Side-chain swaps in a nanobody against a Sphingobacterium protein

The surface covered by the binder consisted of β-strands and an adjoining loop, with valines lying among lysine, arginine and asparagine side chains. It belonged to a carboxypeptidase regulatory-like domain-containing protein from Sphingobacterium, and the binder was a 114-residue nanobody. Nothing was assayed: all structures and effects on binding were predicted by a model.

Target sequence: MKKLVTLITFCLMYLFSFAQGNVEVKGKVTDENGQAIAKAEVVINNTTHTLTTNEKGEFSINLPEGKYVIKVSKLAYGTKRVVLEVVSDTQVDVSLEKIKRSKTSRA

Starting nanobody: QVQLVETGGGLVQPGGSLRLSCTASGFTFSKKDMTWYRQAPGKQRELVAVIDPDGSYTNYTDSVRGRFTISRDNTKNMVYLQMNSLKPEDTAVYYCNVFDSNSWGQGTQVTVSS

Computed backbone of the complex, before any changes:
Amino acid sequence: MKKLVTLITFCLMYLFSFAQGNVEVKGKVTDENGQAIAKAEVVINNTTHTLTTNEKGEFSINLPEGKYVIKVSKLAYGTKRVVLEVVSDTQVDVSLEKIKRSKTSRA
Amino acid sequence: QVQLVETGGGLVQPGGSLRLSCTASGFTFSKKDMTWYRQAPGKQRELVAVIDPDGSYTNYTDSVRGRFTISRDNTKNMVYLQMNSLKPEDTAVYYCNVFDSNSWGQGTQVTVSS
């Protein structure tokens, strides 16, 4: 029956999309000496997600596969930006430097 | 409200160049990161490039690094994308946006074909 086949096709496409949808992105934020930075703000482009790091400097979020800019900042530190391609479970490490001079940072 | 107008797209041959422009309004342009995205038919919109408020930081996705250059003019509220060494896989509608906006312009079509 054509309607049943069409419904099954939509269900299979939906399930397939879910299986390729979200992956876990983990991160750790440290200072230039490798010390964890807690309560750093993590913002991801074109999303509503705003996160903060825990006491170990860690954050985690589930994101669809895609390309992102992750912006990490903390009061009295510079802001760091990382371009990231998310295709599978991903680890990203970010090092912030304390503000002490005119800033130009590479990510 | 955020408004974005993209221009400069067109039809070019592989290896060619185009310069896209984006006029932005409805926010404090000089204090915001700006981004370029592209969307090929049947695909999700994907990030292309990012530039910080004063232009001192730029970055790109690997597929365009070395070929595309993002720049901005804060006196004109404009962001640009210089696209060199264009390939057929660069064919897409190109959009600019502010880092954290859900508002989109119409985009500008770039078609790279022989």
């Amino acid at each position: 029956m054509k309607k049943l086949v069409t419904l099954i096709t939509f269900c299979l496409m939906y399930l397939f999309s879910f299986a390729q949808g979200n992956v876990e992105v983990k991160g750790k934020v440290t200072d230039e000496n490798g010390q964890a930075i807690a309560k750093a703000e993590v913002v991801i482009n074109n999303t509503t997600h705003t996160l903060t790091t825990n006491e170990k400097g860690e954050f985690s979020i589930n994101l669809p596969e895609g390309k992102y800019v992750i912006k990490v900042s903390k009061l009295a530190y510079g802001t760091k930006r990382v371009v990231l391609e998310v295709v599978s479970d991903t680890q990203v490490d970010v090092s912030l430097e304390k503000i002490k001079r005119s800033k130009t940072s590479r990510a | 409200q955020v408004q974005l107008v993209e221009t400069g797209g067109g039809l070019v041959q592989p290896g060619g160049s185009l310069r896209l422009s984006c006029t932005a309004s409805g926010f404090t342009f000089s204090k915001k990161d700006m981004t370029w995205y592209r969307q090929a038919p049947g695909k999700q919109r994907e990030l292309v490039a990012v530039i910080d408020p004063d232009g001192s930081y730029t970055n790109y996705t690997d597929s365009v690094r070395g070929r595309f250059t993002i720049s901005r003019d804060n006196t004109k509220n404009m962001v640009y994308l210089q696209m060199n060494s264009l390939k057929p896989e660069d064919t897409a509608v190109y959009y600019c946006n502010v880092f954290d906006s859900n508002s989109w312009g119409q985009g500008t079509q770039v078609t790279v074909s022989s």

Residues were numbered sequentially along each chain, not by an antibody scheme. Each candidate was made from, and compared with, the best design so far, termed the incumbent.

According to the prediction, the first candidate, S56Y+F99T, bound far worse than the starting design. The binder's Phe99, in CDR3, had rested against target Val43, Ile44, Asn45, Val69 and Lys71, with a backbone-to-backbone hydrogen bond to Asn46, whereas Ser56 in CDR2 had no stable contact. The candidate could not be placed reliably on the target. Threonine probably covered too little of the ring's patch, although the swaps were not separated.

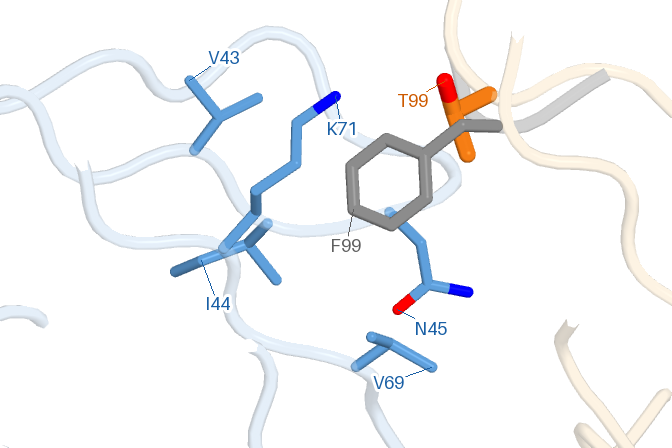
F99T overlaid on the earlier pose near target Val43, Asn45 and Val69, with the old side chain gray, the new one orange and target residues blue. In every panel, a dashed line is a polar contact in that particular model; the text follows the consensus of the predictions, so the two can differ.

In the model, F99P rendered the binder far less sticky toward the target. No dependable pose emerged, and here position 99 alone was responsible. Proline lacks both the aromatic ring and the backbone amide hydrogen, so the packing and the bond to target Asn46 may both have suffered.

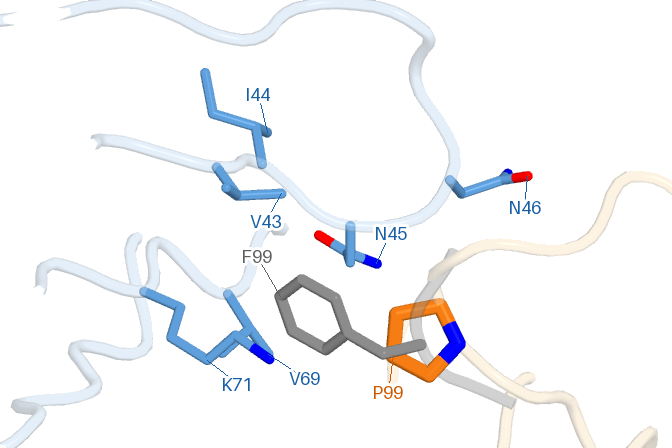
F99P overlaid on the earlier pose near target Asn45, Asn46 and Val69.

With D33P+S56R, the binder was predicted to hold the target far less firmly. Asp33 in CDR1 had lain against target Arg81 and formed a salt bridge with it. The candidate had no credible pose, but proline could not supply that charge, and an arginine at the previously unengaged binder position 56 may have suited this basic surface poorly.

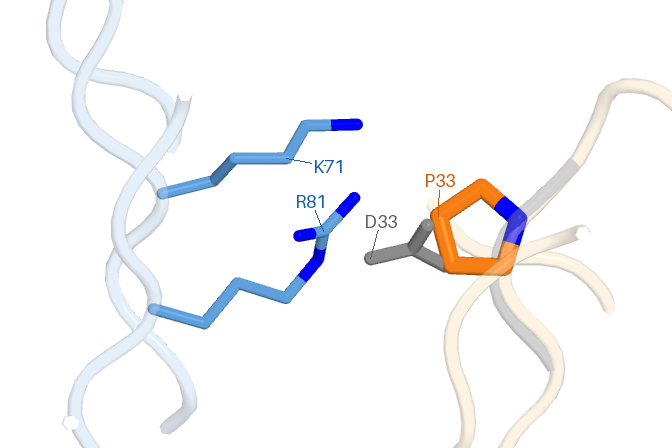
D33P overlaid on the earlier pose near target Lys71 and Arg81.

When F99K was made, computed binding fell steeply. The contacts of the binder's Phe99 gave way to no well-defined interface. A flexible, charged lysine was presumably a poor substitute for a flat ring over target Val43 and Val69, particularly beside Lys71.

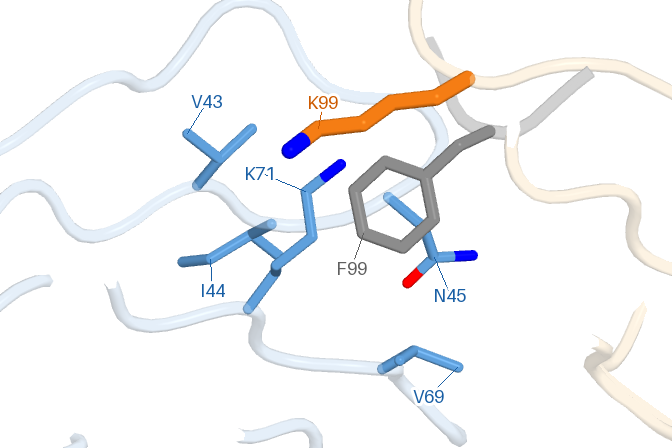
F99K overlaid on the earlier pose near target Val43, Val69 and Lys71.

The N59T+S101D candidate was expected to bind far more weakly than the incumbent. Asn59 in CDR2 had leaned on target Val83, and Ser101 in CDR3 had only grazed target Asn46. Without a trustworthy new pose, it was unclear whether the branched threonine, the added negative charge or both were at fault.

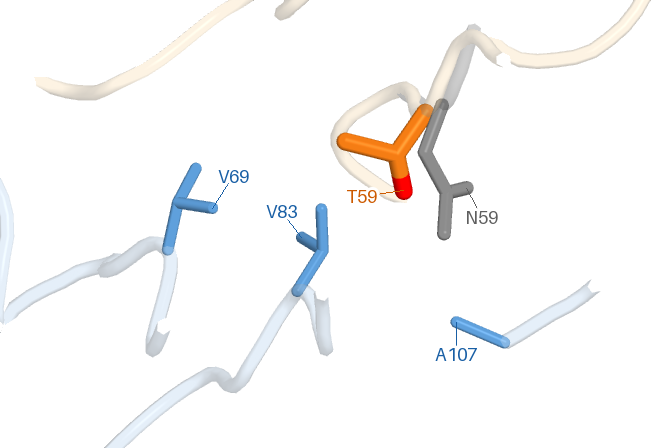
N59T overlaid on the earlier pose near target Val69 and Val83.

As modelled, D33Y+F99D was a large loss for binding. One swap removed the charge paired with target Arg81, and the other put a carboxylate where the ring had covered target Val43 and Val69. Burying a charge against nonpolar groups is costly, but either swap could have explained why no convincing complex resulted.

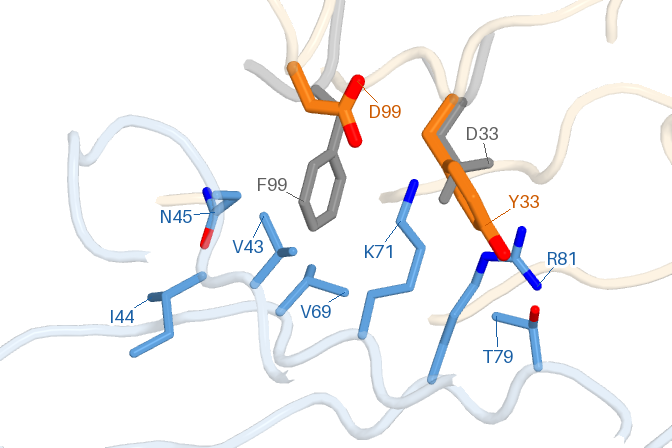
D33Y+F99D overlaid on the earlier pose near target Val69, Lys71 and Arg81.

The prediction had S56T+Y57F binding far worse than the incumbent. Tyr57 in CDR2 had lain along target Arg81 and hydrogen-bonded to its backbone, while the binder's Ser56 had no lasting partner. Both swaps were conservative, yet the candidate's placement was uncertain. The missing tyrosine hydroxyl was one plausible cause.

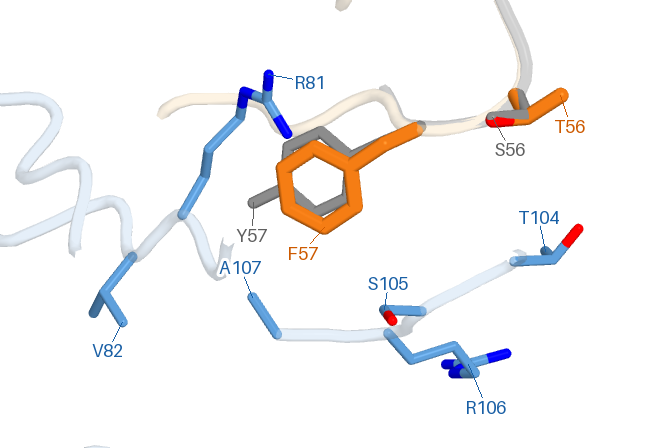
S56T+Y57F overlaid on the earlier pose near target Arg81 and Val82.

On its own, Y57F made the modelled binder less sticky toward the target. The loss was clear, though smaller than for the pair, and the pose was again unresolved. Because phenylalanine keeps the ring and lacks only the hydroxyl, the result suggested that the hydrogen bond to the backbone of target Arg81 mattered.

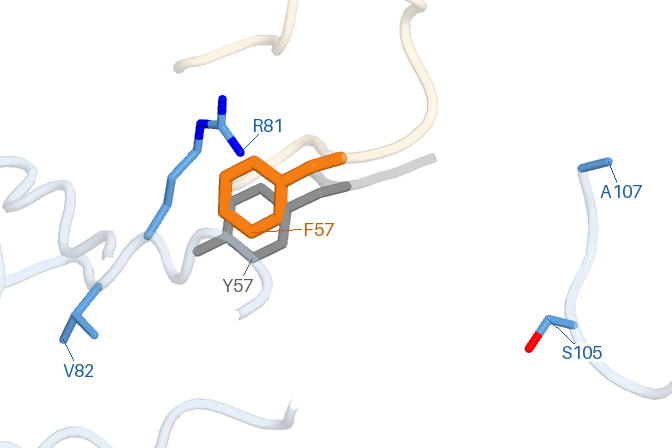
Y57F near target Arg81, Val82, Ser105 and Ala107.

With D54S+T58R, the binder held the target more firmly in the prediction, and this candidate replaced the starting design as incumbent. Neither CDR2 position engaged the target consistently, before or after. Elsewhere, binder Asp33 lost its packing against target Arg81, as did framework Leu47 against target Val83. The contacts did not explain the gain.

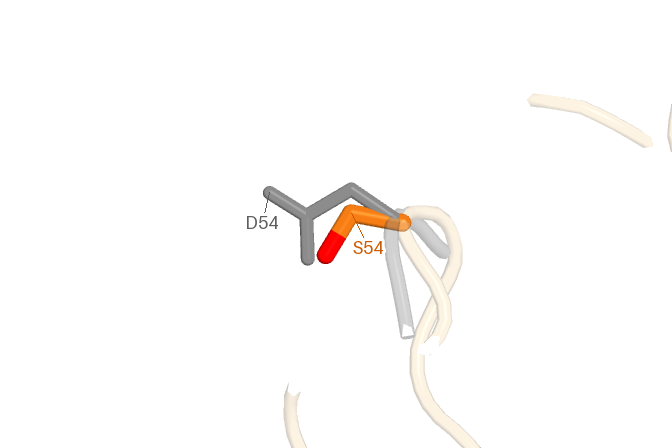
D54S, with no target residue close enough to be drawn.

Introducing Y57R+F99E sent predicted binding sharply down. The swaps removed the binder's rings from target Arg81 and from the patch around Val69, leaving no reliable pose. Arginine may have been repelled by Arg81, and any attraction between glutamate and target Lys71 was apparently insufficient to compensate.

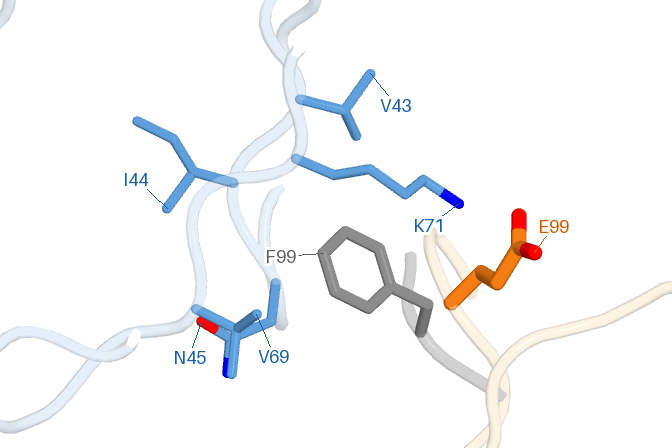
F99E overlaid on the earlier pose near target Val43, Val69 and Lys71.

The S101R+N102G candidate was expected to bind more tightly than the incumbent, and both CDR3 swaps were carried forward. Binder Ser101 had brushed target Asn46, and arginine lightly touched Thr47 as well. Binder Asn102 had glanced off target Thr48, whereas glycine kept no regular contact. Longer reach toward this polar loop or a freer backbone may have helped, but such faint contacts singled out neither swap.

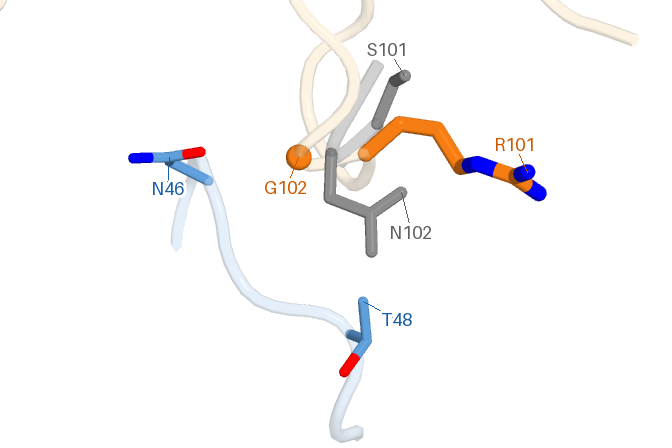
S101R+N102G near target Asn46 and Thr48.

By the model's account, N59G was a large gain for binding, and it entered the incumbent. The binder's Asn59 had pressed on target Val83, which glycine scarcely reached. Framework Asp62 also came near target Glu85, a like-charge pairing unlikely to help. Removing the side chain may have relieved crowding or let the CDR2 backbone settle more favorably.

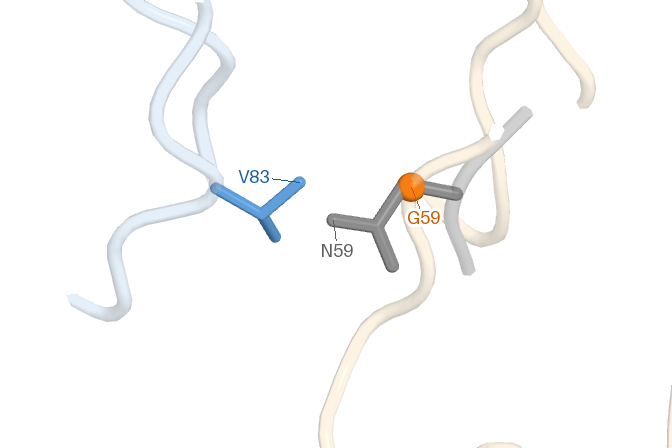
N59G near target Val83.

According to the prediction, D33G+F99I bound far worse than the incumbent. By this stage the binder's Asp33 formed salt bridges with both Lys71 and Arg81 of the target, and glycine could make neither. Isoleucine kept binder position 99 hydrophobic but lacked the ring's flat shape. No secure pose was found, and the two effects could not be apportioned.

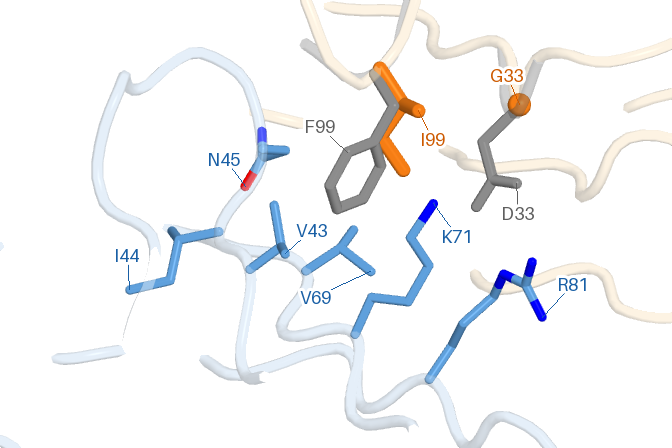
D33G+F99I overlaid on the earlier pose near target Val69, Lys71 and Arg81.

In the computation, P53I+F99Y left the binder much less sticky toward the target. Pro53 in CDR2 had only skimmed target Arg81, but its rigidity may have shaped the loop. Tyrosine retained the ring at binder position 99 while adding a hydroxyl for which there may have been no room. The candidate's pose was too uncertain to decide between these readings.

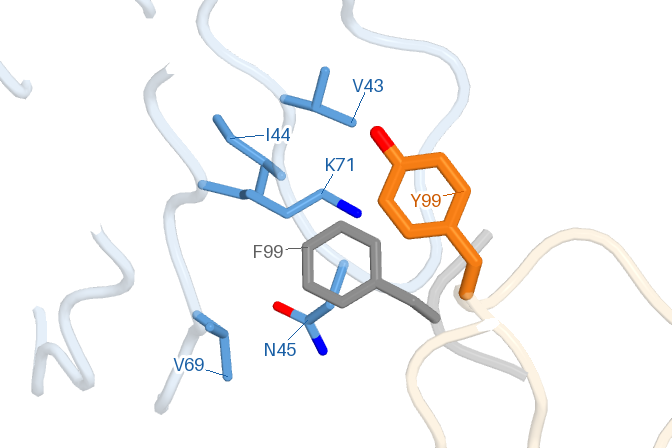
F99Y overlaid on the earlier pose near target Val43, Asn45 and Val69.

With V50Y+D52Y, the binder's predicted hold on the target was far looser. In CDR2, Val50 had sat against target Val69 and Asp52 against target Arg81. No dependable arrangement replaced these contacts, perhaps because the tyrosines were too bulky or because a negative charge beside Arg81 was lost.

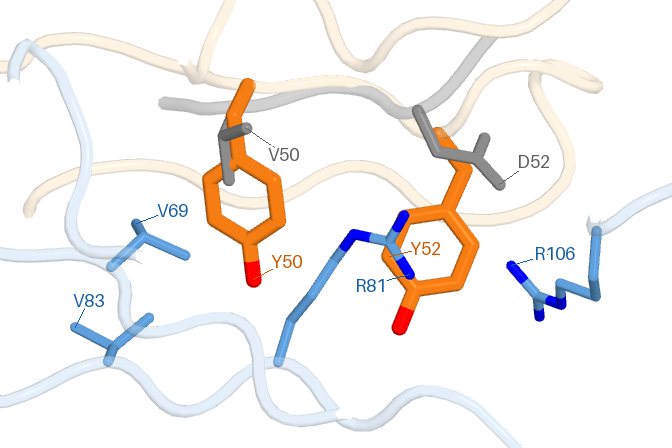
V50Y+D52Y near target Val69, Arg81 and Val83.

When Y57L+G59N was made, modelled binding dropped a long way. Leucine could not reproduce the side-chain hydrogen bond from binder Tyr57 to target Arg81, and asparagine reversed the favorable swap beside target Val83. The candidate had no clear pose, and the earlier single swaps suggested that both changes contributed.

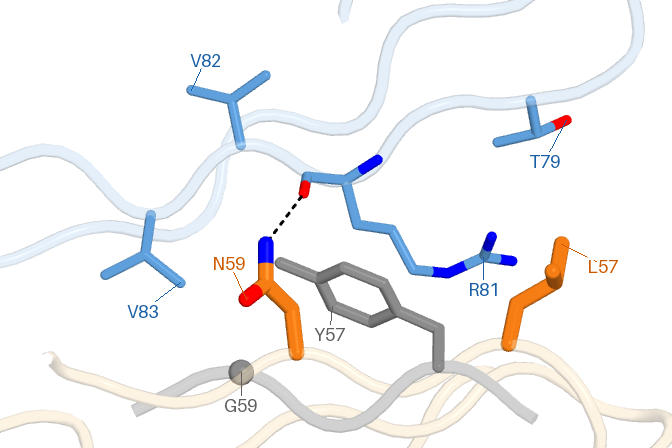
Y57L+G59N near target Arg81, Val82 and Val83.

The Y57D+F99L candidate was expected to bind far more weakly than the incumbent. Binder Asp57 kept the packing and backbone hydrogen bond at target Arg81, adding a salt bridge to it and contact with Lys80, while framework Leu47 regained target Val83. Binder Leu99, however, reached only target Asn45 and Val69, giving up Val43, Ile44, Lys71 and the backbone bond to Asn46. Framework Tyr37 also lost its hydrogen bond to target Asn45, and binder Arg101 the packing it had by then acquired against target Thr48. These losses around the target's loop seemed to outweigh the new salt bridge.

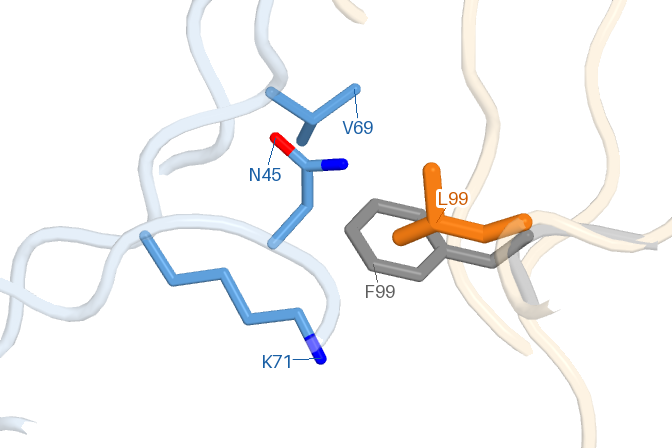
F99L near target Asn45, Val69 and Lys71, with the old binder laid onto the new pose.

The best design overall carried D54S+T58R+N59G+S101R+N102G. Its interface was modelled with confidence, and it was predicted to bind far better than the starting nanobody.

Final sequence: QVQLVETGGGLVQPGGSLRLSCTASGFTFSKKDMTWYRQAPGKQRELVAVIDPSGSYRGYTDSVRGRFTISRDNTKNMVYLQMNSLKPEDTAVYYCNVFDRGSWGQGTQVTVSS

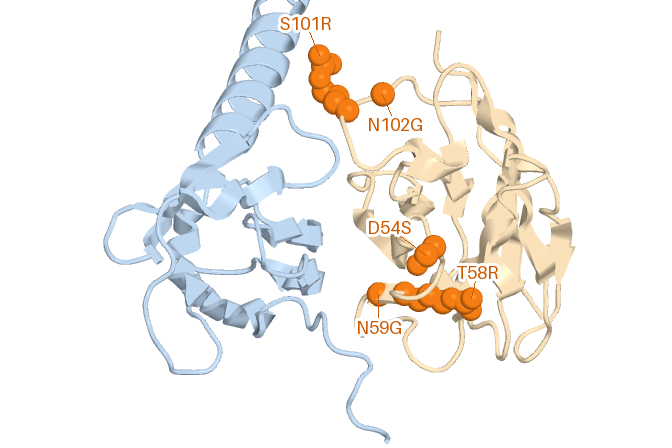
The final complex, with the target pale blue, the binder pale orange and side chains that differ from the start as orange spheres.

The predictions favored keeping the central contacts and changing residues around them. They favored phenylalanine at binder position 99, spread over the target's Val43 and Val69 patch with its backbone bonded to Asn46, and tyrosine at binder position 57, bonded to the backbone of target Arg81. The best design also kept acidic Asp33 and Asp52 at the target's basic Lys71 and Arg81 patch, and compact Val50 on target Val69, although these were only varied in paired swaps. Framework Tyr37 met target Asn45, and framework Glu46, Leu47 and Thr61 gathered around target Lys67, but none was varied.

Predicted gains came from glycine at binder position 59 and from the pairs Ser54 with Arg58 and Arg101 with Gly102. The predictions argued against replacing the binder's Phe99 or Tyr57, even with similar residues, and less conclusively against removing the charge at position 33 or adding bulk at positions 50 and 52.